# Substitutions in a minibinder against the sensor histidine kinase TmoS

Target, TmoS from an Anaerolineae bacterium: MAKILIIEDADELRDMMTTLVERMGYEVIVAADGLEGVKMAKSDQPDLIILDLMMPVASGDLTLGYIRSTEGMKDIPVVVVSAHPSARAIAEKLEAYCIEKPFGFPELKKLIDRILQPQVEE

Starting minibinder, 68 residues: SKAKKIKAAEDRFARDIYEHQATFLRNKKEAKAAAEKKPSKKDREAFYKRLKEIFESFDKRMAKIRAQ

A model of the two together, with the target as the first chain:
């Protein structure tokens, strides 16, 4: 079963996202900030990372930059889910997908499934 | 058809989740502008209560469709 790391500092949104992603059929691990997120990415080797860019501790763009520069995690697919006005530009530069907040649940599900389970839809 | 009913239930769920996020994000932005640091216990409880209602409503609709 694919494992997804969610990095989000707002407890409420992190809990909501966890429930949504678990119902999609994925295992979820969580981090409340970028430092915790990097530690978990190293130790648990998730198959995909969902990352908010607007975090007060170790901003999301710094977190994504560190992931992309670090052997062993640089190739993990990242989906940026953010209200940051420059989120798409940051994601493009650092080779990540981007979904704006508030996100459409079907858009997020379709993207995660496409990245992790590239199958013909039926 | 069942497929159309499933799609309608999924669309309603998606709208409810989107609206719930939008409300939370708006409230968070307003709290930050007012220099408030944390949501109140009541606000946190209301968030989770509404979220539970959204999931239960979806599950109830899906169960009804499957029983047809």
């Amino acid at each position: 079963m694919a494992k997804i790391l969610i990095i989000e500092d707002a407890d409420e949104l992190r809990d909501m996202m966890t429930t949504l992603v678990e119902r999609m059929g994925y295992e979820v691990i969580v981090a409340a900030d970028g430092l915790e997120g990097v530690k978990m990415a190293k130790s648990d080797q998730p198959d995909l990372i969902i990352l908010d860019l607007m975090m007060p501790v170790a901003s999301g763009d710094l977190t994504l930059g560190y992931i992309r520069s670090t052997e062993g995690m640089k190739d993990i697919p990242v989906v940026v889910v953010s209200a940051h006005p420059s989120a798409r530009a940051i994601a493009e530069k650092l080779e990540a997908y981007c979904i704006e907040k508030p996100f459409g649940f079907p858009e997020l599900k379709k993207l995660i499934d496409r990245i992790l389970q590239p199958q013909v839809e039926e | 058809s069942k497929a159309k009913k499933i799609k309608a239930a999924e669309d309603r769920f998606a709208r409810d989740i989107y609206e719930h996020q939008a409300t939370f994000l708006r409230n968070k932005k307003e709290a930050k502008a007012a220099a408030e640091k944390k949501p109140s216990k009541k606000d946190r409880e209301a968030f989770y209560k509404r979220l539970k209602e959204i999931f239960e409503s979806f599950d109830k609709r899906m169960a009804k469709i499957r029983a047809q």

The target site combined an acidic stretch (Asp11, Glu12, Asp15), a largely nonpolar helical surface (Leu13, Met16, Thr19, Leu20) ending at Arg23, and a loop running into a helix (Lys101 to Pro106). Binder helix 1 lay against the loop and the nonpolar surface, while helix 2 ran from the acidic stretch to target Arg23.

All structures and binding effects were computed, not measured, and may be mistaken. Each mutant was made from, and compared with, the best design so far, termed the incumbent.

## R44V and D59N

Both substitutions removed charges from helix 2, where Arg44 formed salt bridges with target Asp11 and Glu12, and Asp59 with target Arg23. The pair was predicted to be severely damaging and was discarded. No reliable bound arrangement emerged. Lost charge pairing at either end of the interface may have been responsible.

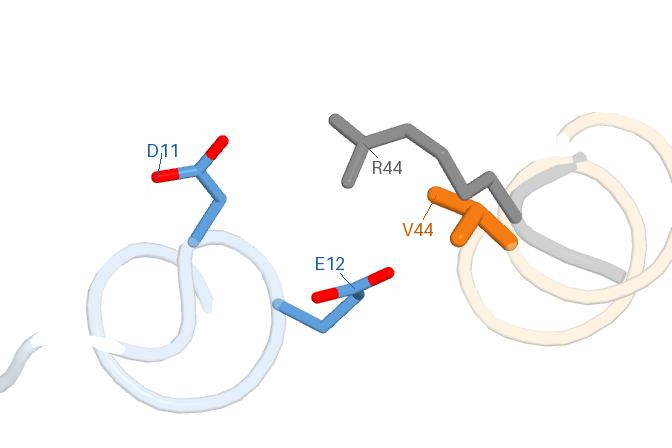
R44V overlaid on the earlier pose beside target Asp11 and Glu12, with the old side chain gray, the new one orange and target residues blue. Here and below, any dashes link polar atoms that lie close in one sampled model; the text follows the consensus of the predictions, so the two can differ.

## Y48R and F55L

In helix 2, Tyr48 touched target Glu12 and hydrogen-bonded to Asp15, while Phe55 lay against target Thr19, Leu20 and Arg23. Computed binding went up, and this mutant became the incumbent. Arg48 formed a salt bridge with target Asp15, although binder Arg44 lost its own bridges. Leu55 retained target Thr19 and Arg23 but not Leu20. Arginine plausibly suited the acidic stretch, but either substitution could have supplied the gain.

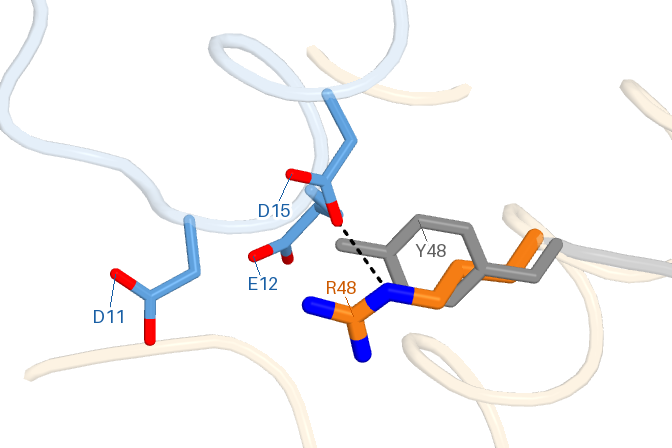
Y48R beside target Asp11, Glu12 and Asp15.

## Y18I and R44K

Tyr18 in helix 1 rested on target Pro102 and Phe103, and binder Arg44 touched target Glu12. Replacing both was expected to reduce affinity sharply, so the incumbent stood. Ile18 reached target Pro102 and Gly104 but missed Phe103, and Lys44 paired with target Asp11. Binder Phe13, Arg48 and Leu55 all lost contacts, suggesting a shifted fit that the new salt bridge could not offset.

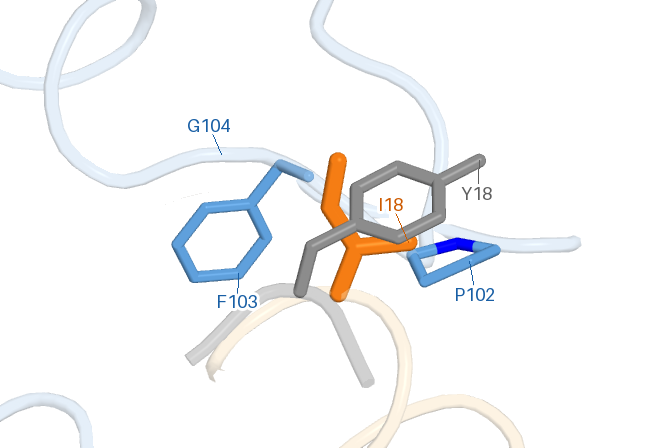
Y18I beside target Pro102, Phe103 and Gly104.

## K4E and R48Y

Lys4 in helix 1 had no lasting target contact, whereas Arg48 touched target Glu12 and paired with Asp15. The mutant was computed to be unfavorable and was dropped. The restored Tyr48 hydrogen-bonded to target Asp15 and the Asp11 backbone, and binder Arg44 regained its bridge to target Glu12. These contacts did not explain the decline; a more negative binder may have suited the acidic site less well.

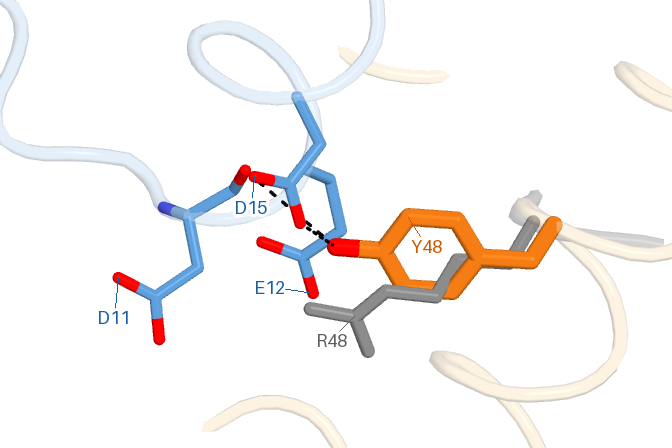
R48Y near target Asp11, Glu12 and Asp15.

## D43H and R48Y

The same reversion of Arg48 was combined with replacement of Asp43, a helix 2 residue without persistent target contact. This combination was predicted to boost binding and became the incumbent. Tyr48 again touched target Glu12 and hydrogen-bonded to Asp15, while His43 stayed off the interface. The contrast with the preceding mutant pointed to the accompanying substitutions, perhaps because this one removed a negative charge instead of adding one.

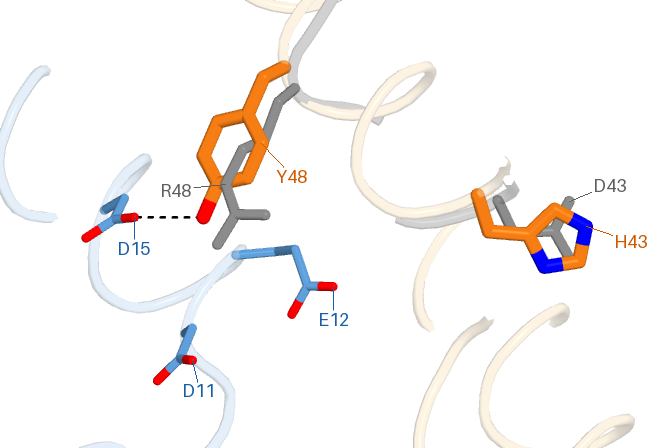
R48Y and D43H with target Asp11, Glu12 and Asp15.

## H20L and R44L

His20 in helix 1 grazed target Met16, and binder Arg44 leaned on target Glu12. Leucine at both positions was predicted to be tolerated, with no clear change, and was not carried forward. Each leucine kept its predecessor's contact, while binder Phe47 reached target Leu13 and binder Tyr48 gained hydrogen bonds to the target backbone. A positive charge at position 44 appeared dispensable here.

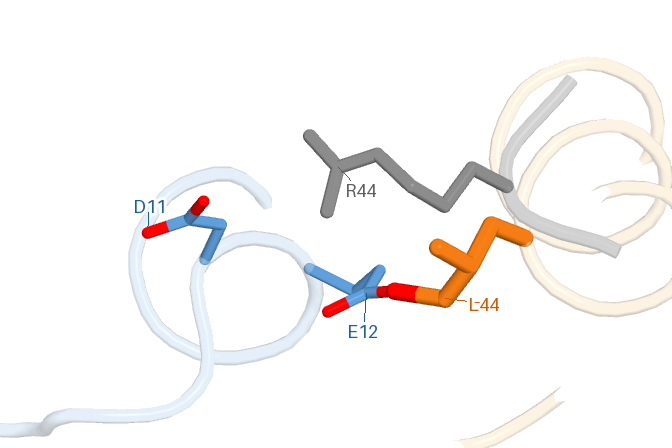
R44L beside target Asp11 and Glu12.

## R44Y and Y48A

Binder Arg44 and Tyr48 both touched target Glu12, with the tyrosine also hydrogen-bonding to target Asp15. Computed binding went down, leaving the incumbent in place. Tyr44 took over that hydrogen bond, but Ala48 made no stable contact and binder Leu55 lost target Thr19. A tyrosine one helical turn away apparently could not replace the packing at position 48.

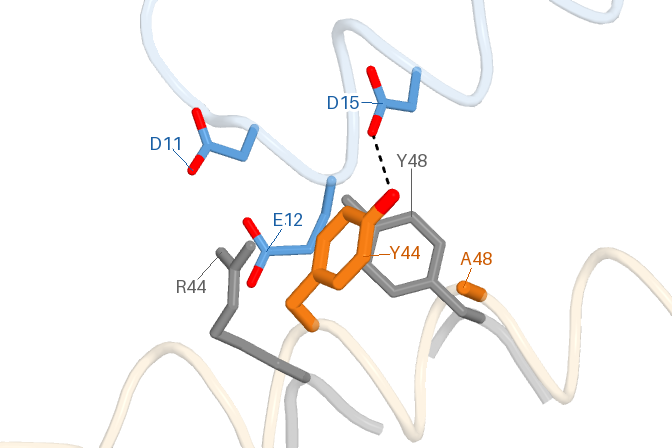
R44Y and Y48A with target Asp11, Glu12 and Asp15.

## Y18K and F24M

Two helix 1 aromatics were replaced: Tyr18, on target Pro102 and Phe103, and Phe24, on target Ala10, Glu12 and Leu13. The mutant was predicted to diminish binding greatly and was rejected. Lys18 kept only target Pro102, and Met24 only target Glu12. Flexible chains probably covered these surfaces less well than rings, despite new salt bridges from binder Lys28 and Lys38 to target Asp9 and Asp11.

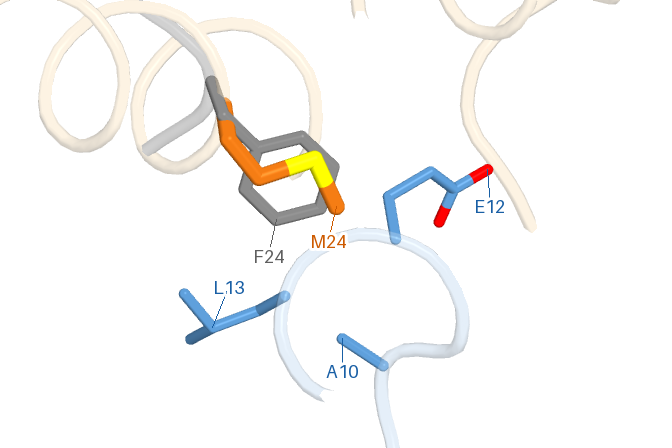
F24M beside target Ala10, Glu12 and Leu13.

## F24Y and F47D

Binder Phe24 contacted target Ala10, Glu12 and Leu13, while Phe47 in helix 2 contacted target Glu12 and Met16. Their polar replacements were computed to be highly unfavorable and were not kept. The complex could not be modelled with confidence. Aspartate near target Glu12 may have caused repulsion as well as lost packing, and the added hydroxyl may have been hard to bury.

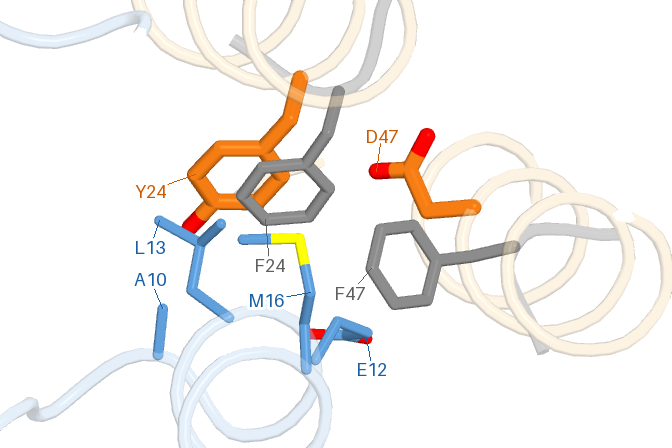
F24Y and F47D with target Ala10, Glu12, Leu13 and Met16.

## A22M and F24N

In helix 1, Ala22 only brushed target Pro102, whereas Phe24 covered target Ala10, Glu12 and Leu13. These substitutions were expected to reduce affinity markedly, and the incumbent remained. No dependable binding geometry was found. A small amide was probably a poor substitute for the ring, although crowding by Met22 could also have contributed.

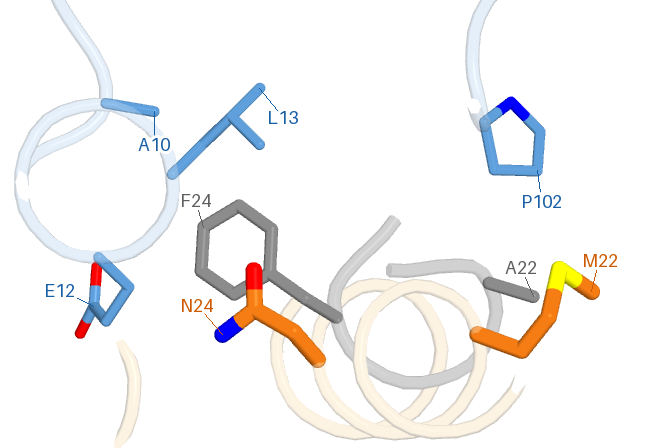
F24N and A22M with target Ala10, Glu12, Leu13 and Pro102.

## L25M and F47Y

Leu25 in helix 1 lay against target Lys101 and Pro102, and binder Phe47 against target Glu12 and Met16. Computed binding went down steeply, and neither substitution was retained. Met25 preserved the leucine's contacts. Tyr47 hydrogen-bonded to the backbone of target Glu12 but lost Met16. Trading nonpolar contact for a polar bond may have been costly, though an effect of Met25 could not be excluded.

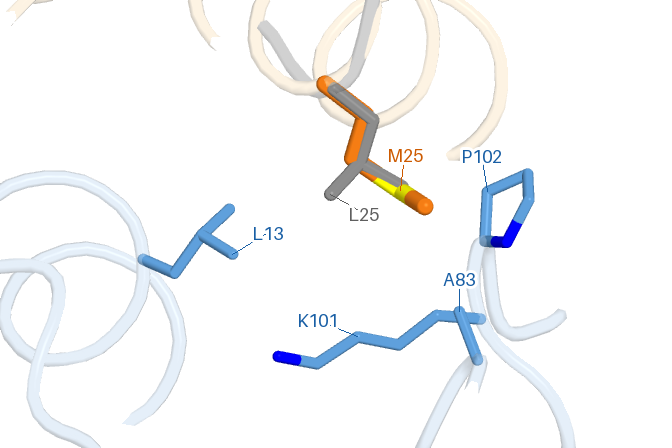
L25M among target Leu13, Ala83, Lys101 and Pro102.

## A14L and Q21E

In helix 1, Ala14 touched target Pro106, and Gln21 sat among target Met16, Pro102 and Phe103, hydrogen-bonding to the Phe103 backbone. The mutant was predicted to be very damaging and was set aside. Its placement on the target was uncertain. Glutamate would bury a charge and lack the amide's hydrogen-bond donor, while leucine might crowd target Pro106.

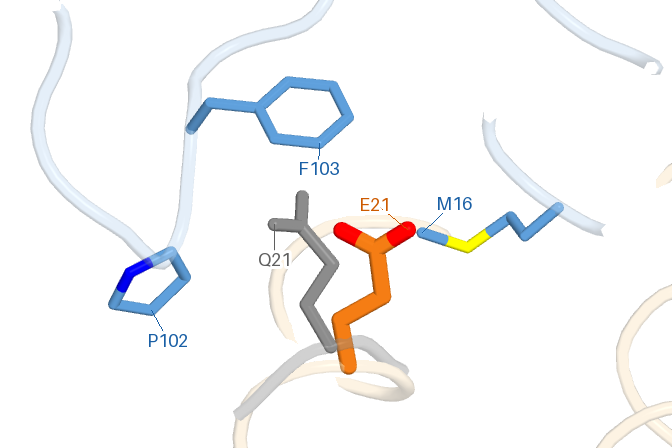
Q21E overlaid on the earlier pose beside target Met16, Pro102 and Phe103.

## H20A and P39S

Binder His20 made marginal contact with target Met16, as did Pro39, in the binder's connecting loop, with target Glu12. The pair was computed to be strongly unfavorable and was discarded. Ala20 still skimmed target Met16, and Ser39 had no consistent contact. Such small differences did not account for the result; losing proline may have loosened the turn that positioned the helices.

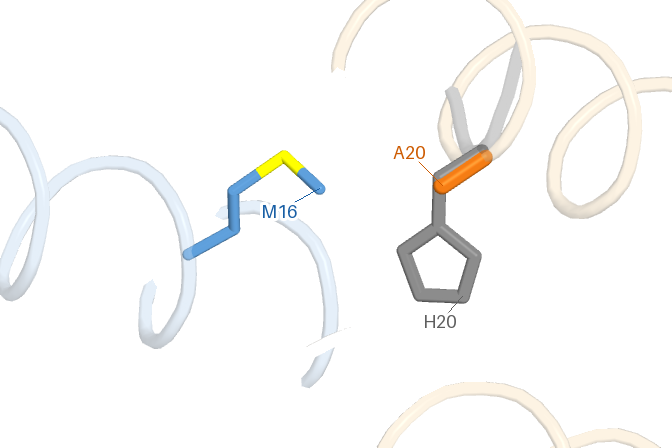
H20A beside target Met16.

## H20L and N27L

Both positions lay in helix 1, where His20 grazed target Met16 and Asn27 had no regular target partner. The substitutions were predicted to be advantageous, giving a new incumbent. Neither leucine added direct contact. However, binder Phe47 gained target Leu13, and binder Lys28 replaced Phe24 against target Ala10. The leucines may have stabilized the helix or its packing. H20L had given no net gain alongside R44L, but neither mutant isolated its effect.

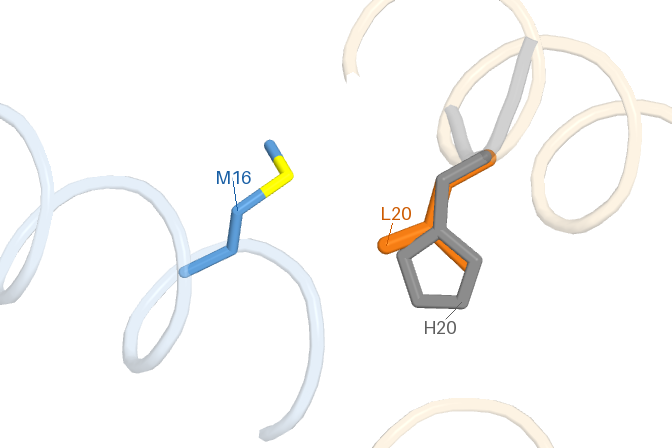
H20L beside target Met16.

## Y18H and A22S

Binder Tyr18 and Ala22 both met target Pro102, with the tyrosine also reaching target Phe103. Computed binding was essentially unchanged, and the incumbent was kept. His18 held only target Pro102, which Ser22 touched lightly. Given the poor showing of mutants carrying isoleucine or lysine at position 18, a flat ring against the proline may have been the useful feature.

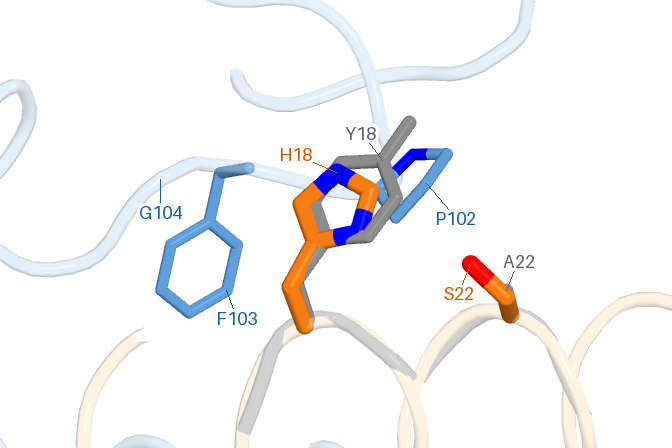
Y18H and A22S with target Pro102, Phe103 and Gly104.

## L20M and Q21L

Binder Leu20 lay at the edge of target Met16, while binder Gln21 contacted target Met16 and Pro102 and hydrogen-bonded to the Phe103 backbone. The mutant was predicted to diminish binding severely and was dropped. Met20 remained peripheral, and Leu21 kept only target Met16. Binder Ile17, Phe24 and Leu25 also lost contacts, suggesting that the glutamine's hydrogen bond had anchored helix 1.

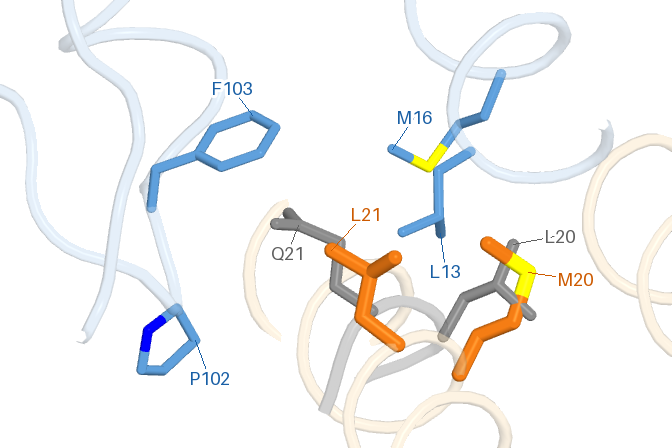
Q21L and L20M with target Leu13, Met16, Pro102 and Phe103.

## Y48K and D59E

Binder Tyr48 lay across target Glu12 and hydrogen-bonded to Asp15, and binder Asp59 paired with target Arg23. These changes were expected to reduce affinity and were not adopted. Glu59 preserved the salt bridge, and binder Arg44 gained one to target Glu12, but Lys48 scarcely reached that residue and missed target Asp15. Loss of the tyrosine's contacts was the likelier cause.

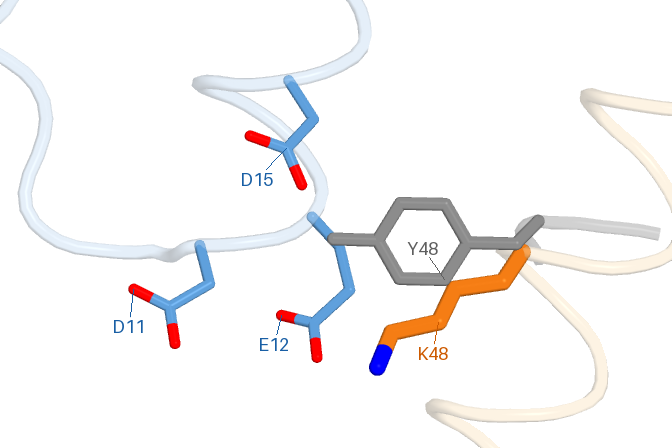
Y48K beside target Asp11, Glu12 and Asp15.

## F47Y and L51N

Phe47 and Leu51 in helix 2 both pressed against target Met16, and the phenylalanine also met target Glu12 and Leu13. The mutant was computed to be very unfavorable, and the incumbent stood. Tyr47 hydrogen-bonded to the backbone of target Glu12 but lost Leu13. Asn51 hardly reached target Met16, although binder Ile17 now did. Added polarity probably suited this nonpolar patch poorly.

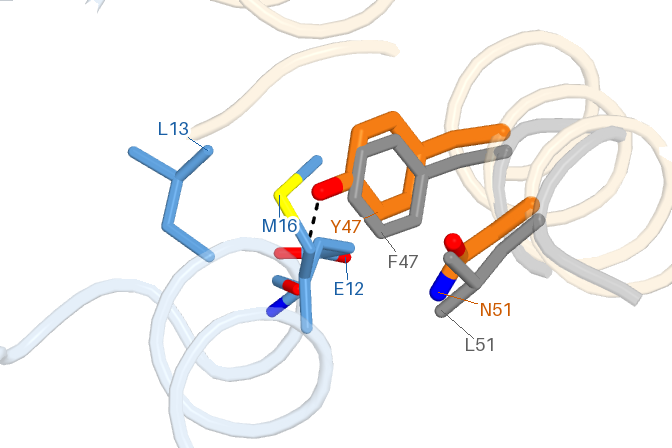
F47Y and L51N with target Glu12, Leu13 and Met16.

## The design carrying H20L, N27L, D43H and F55L

Best design overall: SKAKKIKAAEDRFARDIYELQATFLRLKKEAKAAAEKKPSKKHREAFYKRLKEILESFDKRMAKIRAQ

Together, these substitutions were expected to enhance affinity greatly over the starting design, and the interface was modelled with confidence.

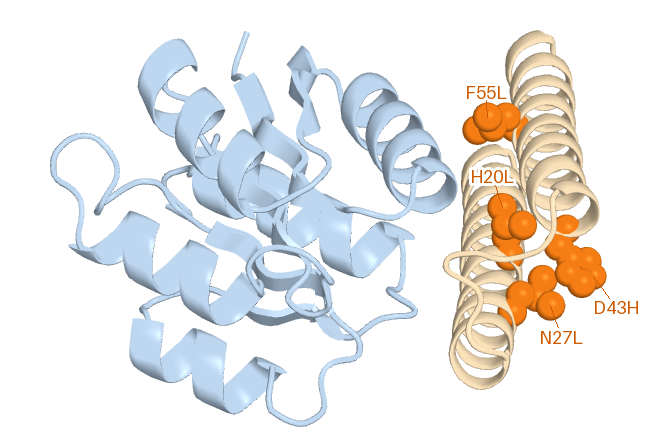
The final complex, with the target pale blue, the binder pale orange and side chains that differ from the start as orange spheres.

The predictions favored a binder with glutamine at position 21 to hydrogen-bond to the target Phe103 backbone, and with nonpolar Phe24, Phe47 and Leu51 over target Leu13 and Met16. They also favored a ring at position 18 against target Pro102, and tyrosine, or possibly arginine, at 48 to reach target Asp15. Binder Phe13, Ala14, Ile17, Leu25 and Leu55 extended the nonpolar contact, and an acid at 59 paired with target Arg23. Away from the main contacts, leucines at 20 and 27 and removal of the acid at 43 accompanied predicted gains.

The changes to avoid were those found in disfavored mutants: replacing binder Gln21 or Phe24, adding polarity at 47 or 51, placing alanine or lysine at 48, and possibly adding negative charge or removing the loop proline. New salt bridges and hydrogen bonds often failed to offset lost packing. Because substitutions were made in pairs, these preferences for individual positions remained inferences.